User: Which surface of my target, a bacterial helix-turn-helix transcriptional regulator, does this antibody Fv cover?

Target: MGESPITLGKLIKSARLEAGLTQDNLATRVGVTSRYIMAIENENKYPSIQVLSKIICTLKISADTIFYPEMQHKTVMTPTY

Starting Fv: VH: EVQLVESGGGLVQPGGSLRLSCAASGLTISSYGMRWVRQAPGKGLEWVSLINFGGSTYYADSVKGRFIISRHNSKNILYLQMNSLRAEDTAVYFCARGPESPDHRVWGQGTAVTVSA VL: DIQLTQSPSFLSASVGDRVTITCRASQGIDILGAWYQQKPGRAPKLLIYADEILASGVPSRFSGSGSGTVFTLTISSLQPEDFATYYCQQYESFPFTFGQGTKLEIK

Backbone model:
């Protein structure tokens, strides 16, 4: 397996594009600037917990996908209790 | 459970019109990016259109100006109005939600549209 | 528009083989990709999204990767039920185009 780990920015970008939203659309709904969204998606900026929570709710992203990506593999993953 | 059920397909002459419907249950379509994808007989998949949850619409070049995606939020139905139909529009049409959620990757079973003289 | 070319278009392999299907975008940087499996007469099934995330219920023998304009689907140990046609899709920019498909036949 090559080293190409999924980043938080890539997950957010994926969900935004699946929803058909521009960075401006998402920024408006979350209450930040579009520059801030661009930094999160493309420049690996980590948002505050408050901003991240709004992004997750707006885009309906699974928290497990962000925090515990290995939980996506039901047969090989070790559950976190 | 999330279900998407397409209807409204049929046989139509070139230049004619059809309206496809996609009835959704288990999800509120206005909360997601909803889309149409088509597949001509024996051919591959072709993305057709999307409406985002803000109401903005996007189209493949091959259908732009002829097809109109829309939705009725209280009925929870997605529509595809297809006008000025051509033989190359012959396909099975699927409605779908995109691949952003692992729990609700639902495609309908499709509705067949045949455009033939 | 971003055009996607899959290679190979046809693939014949034995049970247990490692199989790789490649999807190349005509333009763009860091293209987001998804992979679908379709069996005859059925709707497509999502396998991989965001280049590398396995969809719910998909066996772990499926994996994906992506870098730049290229993304790949790998089946680490081919099973008889993997006979299908596989499609890539990009969703970086509209229109969200599909590749032409790869038909996988089991020897």

Reply: It covers the target helix carrying K10, K13, S14 and E18, the turn at G20 and L21, and nearby R29 and K60. VL lies toward the start of that helix, VH around its end. All structures here, and all verdicts on whether binding rises, falls or holds, are computed rather than measured.

Numbering is sequential along each chain. Binder residues carry VH or VL, and the rest are the target's. Each variant is compared with the reference, the best design so far.

User: What would you expect from VH S56Q + VH P99L + VL E52S? VH S56 has no steady contact, VH P99 rests on E18, and VL E52 on I6.

Reply: Stronger predicted binding, so this becomes the reference. VH Q56 hydrogen-bonds to N25, VH L99 only grazes E18, and VL S52 leaves I6. The salt bridge from VL D51 to K10 goes, while VL D30 gains one to K13. Glutamine's longer reach may help, but no edit can be credited alone.

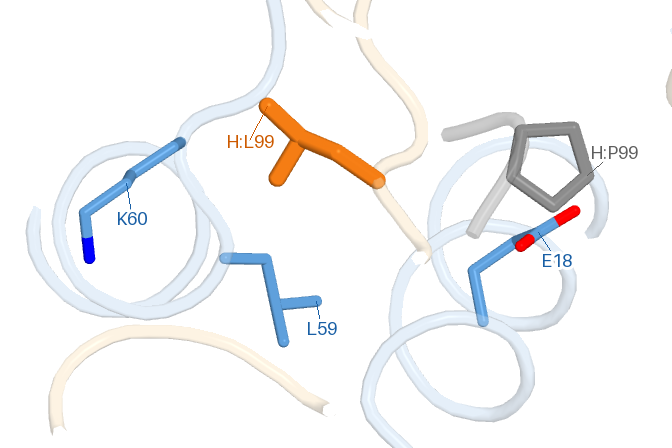
VH P99L near E18, L59 and K60, with the old side chain overlaid in gray, the new one orange and target residues blue. Throughout, dashed lines are the polar contacts of just the one model drawn; the text counts only contacts that most of the models share.

User: Before I order VH F53Y + VL I31L, does it hurt binding? VH F53 lies against A19, L21, R29 and T58, and VL I31 against K10.

Reply: Yes, predicted binding suffers, and the reference stands. Both residues keep their partners, and the tyrosine adds a hydrogen bond to the T58 backbone. The contacts don't explain the drop, and either edit could be responsible.

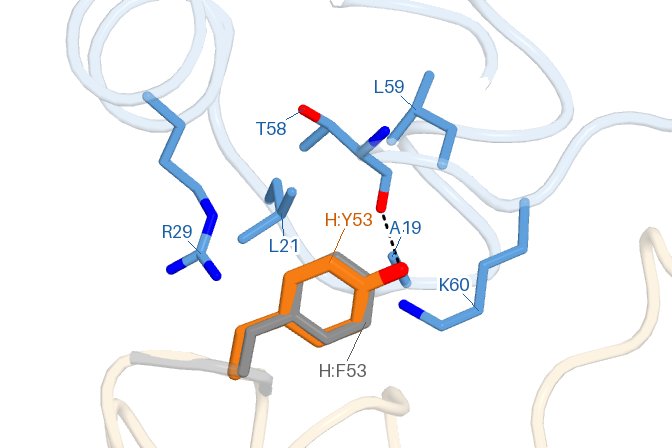
VH F53Y among A19, L21, R29 and T58.

User: Would VH Q56N + VH P102N lose grip? VH Q56 hydrogen-bonds to N25, and VH P102 has no steady partner.

Reply: No, the modelled grip stays about the same, so the reference is unchanged. The shorter VH N56 only brushes N25, and VH N102 finds no partner either. That suggests the bond to N25 is dispensable.

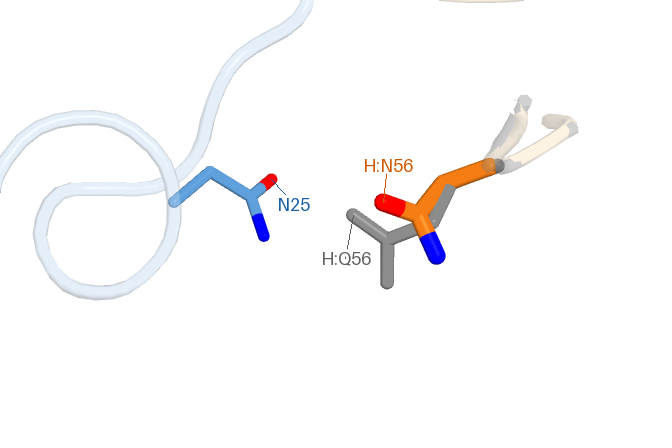
VH Q56N beside N25.

User: Does VL F96W tend to improve or spoil binding? The phenylalanine just grazes L17.

Reply: Neither, by prediction, and it isn't kept. The larger ring reaches E18, while VH E100 loses contact with A15. There seems to be room for bulk here, but little reward.

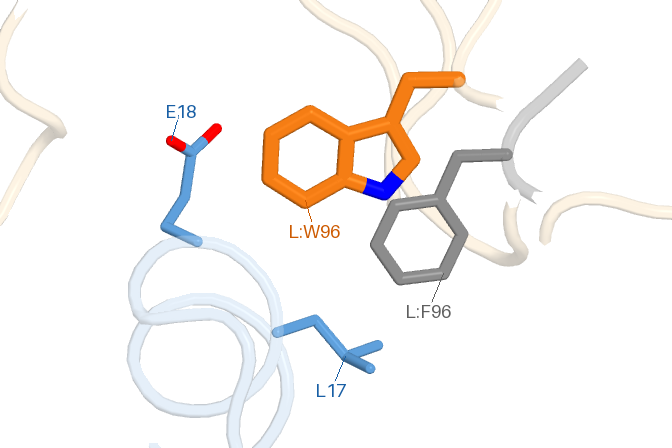
VL F96W near L17 and E18.

User: What should VH F53I do? That ring sits against A19, L21, R29 and T58.

Reply: It is predicted to strengthen binding, and becomes the reference. Isoleucine keeps L21 and R29 but gives up A19 and T58. A compact, branched hydrophobe may fit against the leucine and the arginine's aliphatic stem better than an aromatic ring does, despite touching less.

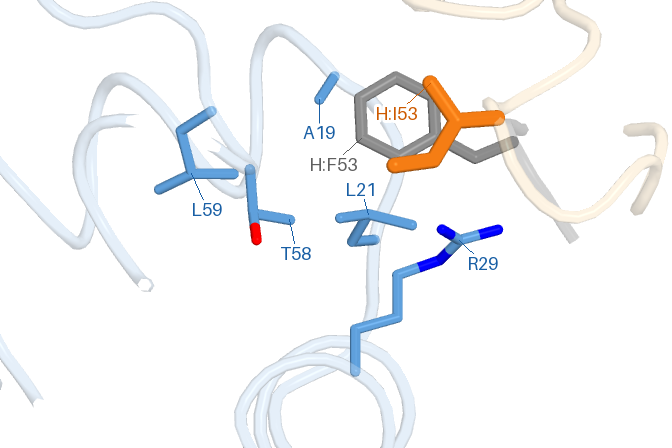
VH F53I with A19, L21, R29 and T58.

User: Would ordering VL Y91G cost me binding? The tyrosine hydrogen-bonds to S14 and lies across S14, L17 and E18.

Reply: Yes, predicted binding falls sharply, so the tyrosine stays. Glycine retains only a faint touch on L17, and the binder shifts. Salt bridges from VH R35 to E18 and VL D30 to K10 break, and new VH contacts with E18 and A19 don't compensate. The tyrosine probably anchors the Fv, its ring covering the helix face while its hydroxyl supplies a polar contact.

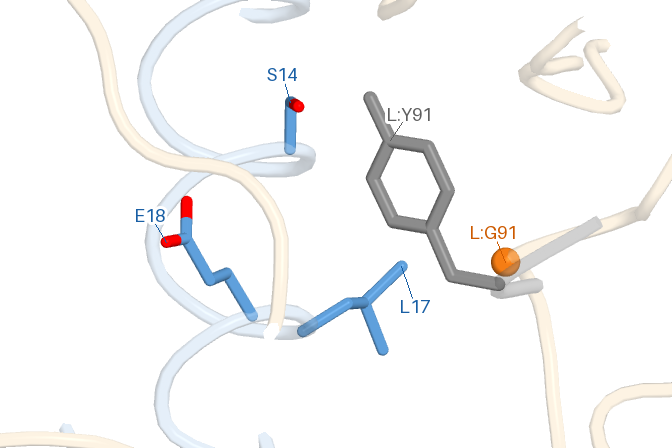
VL Y91G facing S14, L17 and E18.

User: Would VH L99I loosen the grip? In the current reference, the leucine rests on E18.

Reply: No, the computed grip is much the same, and leucine stays. Isoleucine also rests on E18 and hydrogen-bonds to it through the binder's backbone. That bond needs no particular side chain, and the two isomers appear interchangeable.

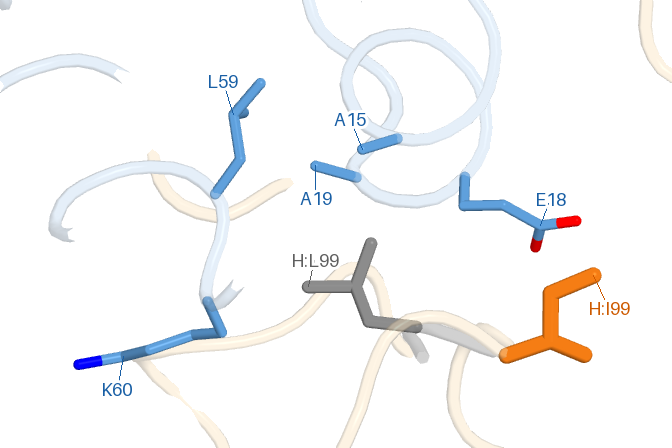
VH L99I near E18, A19 and K60.

User: Is VH G33S + VH Y58I likely to improve or spoil things? VH G33 skims E18 and A19, and VH Y58 skims G20 and T22.

Reply: It is predicted to spoil binding, and is dropped. VH S33 hydrogen-bonds to the E18 backbone and presses on A19, while VH I58 only skims G20. Elsewhere, VL Y91 loses L17. Disturbing that tyrosine might outweigh the new bond, but I can't assign the loss to either edit.

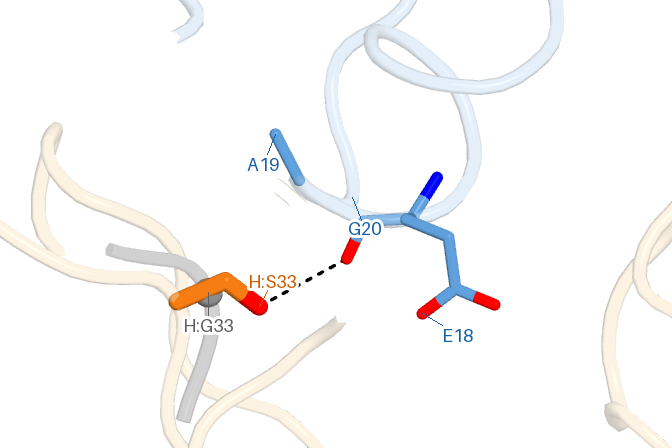
VH G33S beside E18, A19 and G20.

User: What do you expect of VH Y32E + VH N52T + VL L54Y? VH Y32 leans on K60. VH N52 contacts G20 and L21 and hydrogen-bonds to the G20 backbone. VL L54 has no steady contact.

Reply: Far weaker predicted binding, so the reference holds. The Fv can't be placed reliably on the target, which leaves no new contacts to describe. Losing the ring against K60 or the amide at the G20 turn could plausibly matter, but the three edits aren't separated.

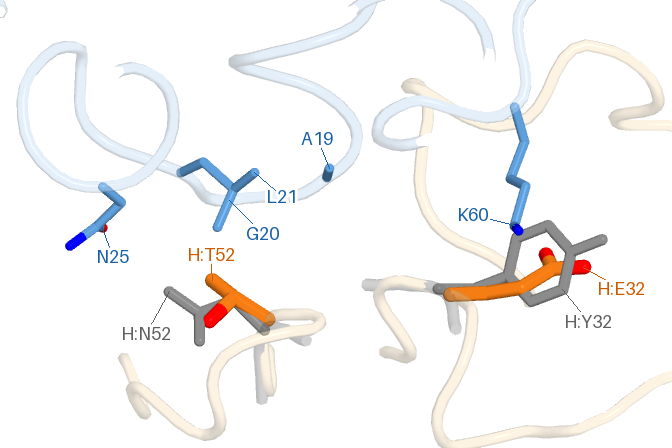
VH N52T + VH Y32E, laid onto the reference pose near G20, L21 and K60.

User: Before VH Y58S goes on the order sheet, does it hurt? The tyrosine has only glancing contact with G20 and T22.

Reply: No, it is essentially neutral in the prediction, and isn't adopted. Serine makes no steady contact, so the ring probably contributes little at this edge.

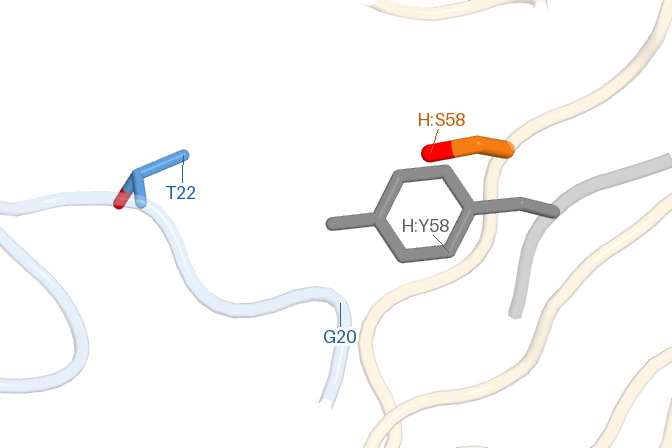
VH Y58S near G20 and T22.

User: Would VL A50H + VL F96T lose grip? VL A50 lightly touches I6 and S14, and VL F96 lightly touches L17.

Reply: No, the expected grip is about equal, and the reference stays. VL H50 settles against I6, VL T96 loses contact, and the binder shifts. VH R35 trades its E18 salt bridge for packing there and a hydrogen bond to the L17 backbone, while VL D30 loses its bridge to K13. Gains and losses may cancel.

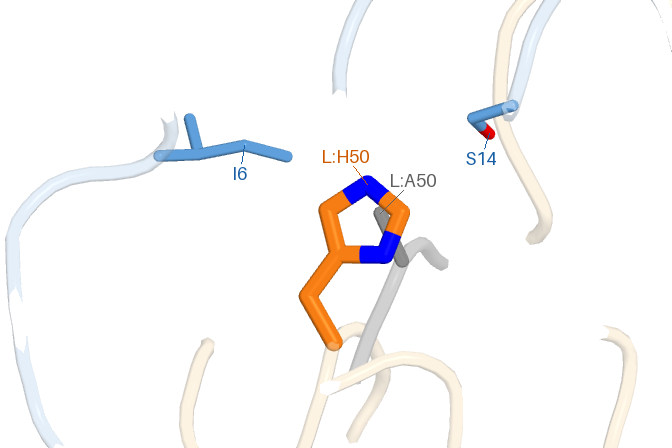
VL A50H near I6 and S14.

User: Does VH G54D + VH R105I improve or spoil binding? VH G54 is just within reach of R29, and VH R105 forms a salt bridge with E18.

Reply: It improves predicted binding and becomes the reference. VH D54 forms a salt bridge with R29, while VH I105 only brushes E18. K60 gains packing from VH E100 and hydrogen bonds from the backbones of VH S31 and VH S101. An acid suits R29, and E18 may not need a second arginine alongside VH R35, though neither edit is tested alone.

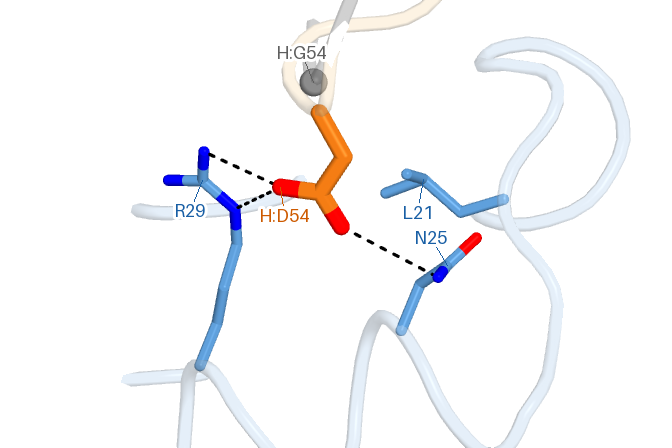
VH G54D with L21, N25 and R29.

User: What would VH E100D + VH S101K + VL L32S do? VH E100 rests on K60. VH S101 touches S62 and shares a backbone hydrogen bond with K60. VL L32 covers K13, S14 and L17.

Reply: Probably nothing to predicted binding, so none is carried forward. VH D100 keeps K60, and VH K101 keeps S62 but loses the backbone bond. VL S32 only grazes L17, while VL I31 gains packing and a backbone hydrogen bond to S14, perhaps making up for the leucine.

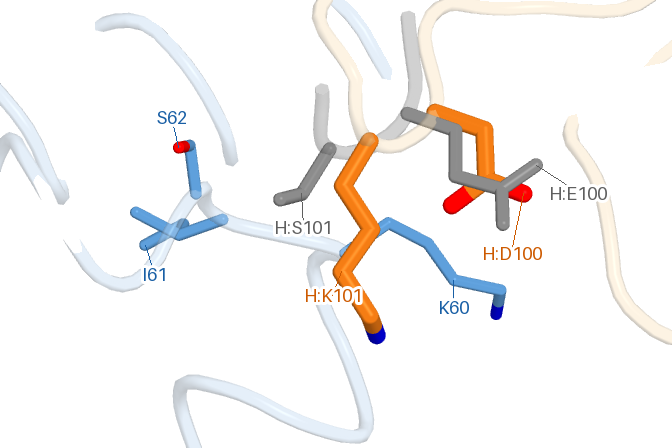
VH S101K + VH E100D beside K60, I61 and S62.

User: If I order VL L32S + VL E92Y + VL F96W, does binding suffer? VL L32 covers that same patch, VL E92 skims L17, and VL F96 skims L17 and E18.

Reply: No, it is computed to be about neutral, leaving the reference in place. VL S32 and VL Y92 make only faint contact with the helix, VL W96 rests on E18, and VL I31 again engages S14. The added aromatic bulk brings no evident benefit.

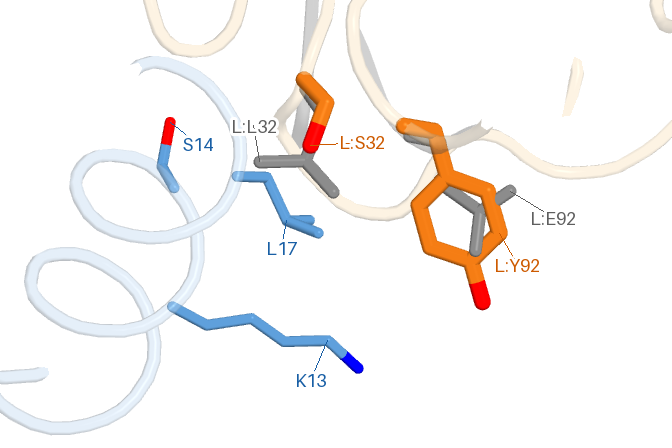
VL L32S + VL E92Y facing K13, S14 and L17.

User: Would VH G33S + VL L32S loosen the grip? VH G33 now skims only A19, and VL L32 lies on K13, S14 and L17.

Reply: No, the predicted grip holds about level, and the reference remains. VH S33 contacts A19 and hydrogen-bonds to its backbone, while VL S32 keeps faint contact with S14 and L17. As in the other VL L32S variants, VH N52 loses its packing on G20. Serine at VH 33 seems tolerable here, so its earlier poor showing may reflect its partner edit or the different reference.

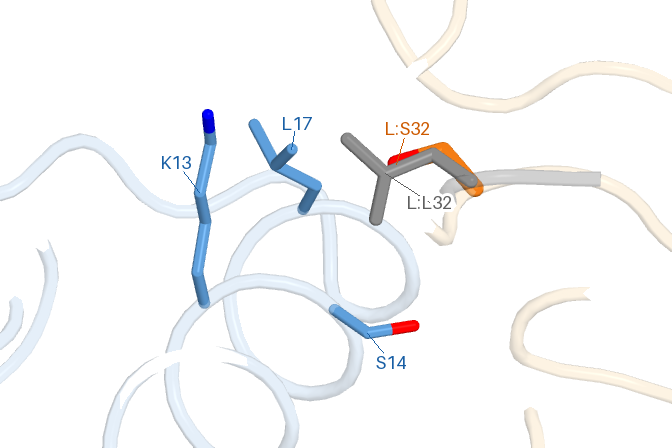
VL L32S near K13, S14 and L17.

User: Which design is best overall?

Reply: The one carrying VH F53I + VH G54D + VH S56Q + VH P99L + VH R105I + VL E52S. Its predicted binding is far better than the starting Fv's, with a confidently modelled interface.

Its sequence: VH: EVQLVESGGGLVQPGGSLRLSCAASGLTISSYGMRWVRQAPGKGLEWVSLINIDGQTYYADSVKGRFIISRHNSKNILYLQMNSLRAEDTAVYFCARGLESPDHIVWGQGTAVTVSA VL: DIQLTQSPSFLSASVGDRVTITCRASQGIDILGAWYQQKPGRAPKLLIYADSILASGVPSRFSGSGSGTVFTLTISSLQPEDFATYYCQQYESFPFTFGQGTKLEIK

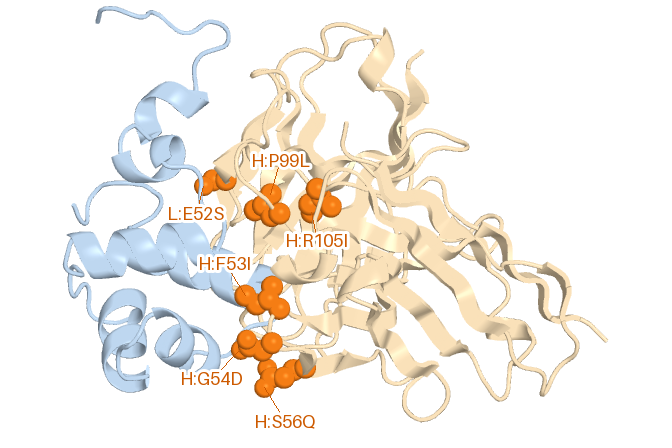
The whole final complex, with the target pale blue, the binder pale orange and side chains that differ from the start as orange spheres.

User: What does this target want from a binder?

Reply: The predictions favor a tyrosine at VL 91 across S14, L17 and E18, and a compact hydrophobe at VH 53 against L21 and R29. Single edits support both. With less direct evidence, they favor complementary charges: VH D54 at R29, VH R35 at E18, and VL D30 at K10 and K13. Leucine or isoleucine serves at VH 99, and backbone hydrogen bonds help hold K60.

VH 56, VH 58 and VL 96 look tolerant, as does VL 32 in the combinations tried. The predictions argue against stripping the VL 91 side chain, or replacing VH Y32, VH N52 and VL L54 together. They also discourage judging by added contacts, since variants that gain a hydrogen bond can fare worse while a smaller side chain at VH 53 fares better.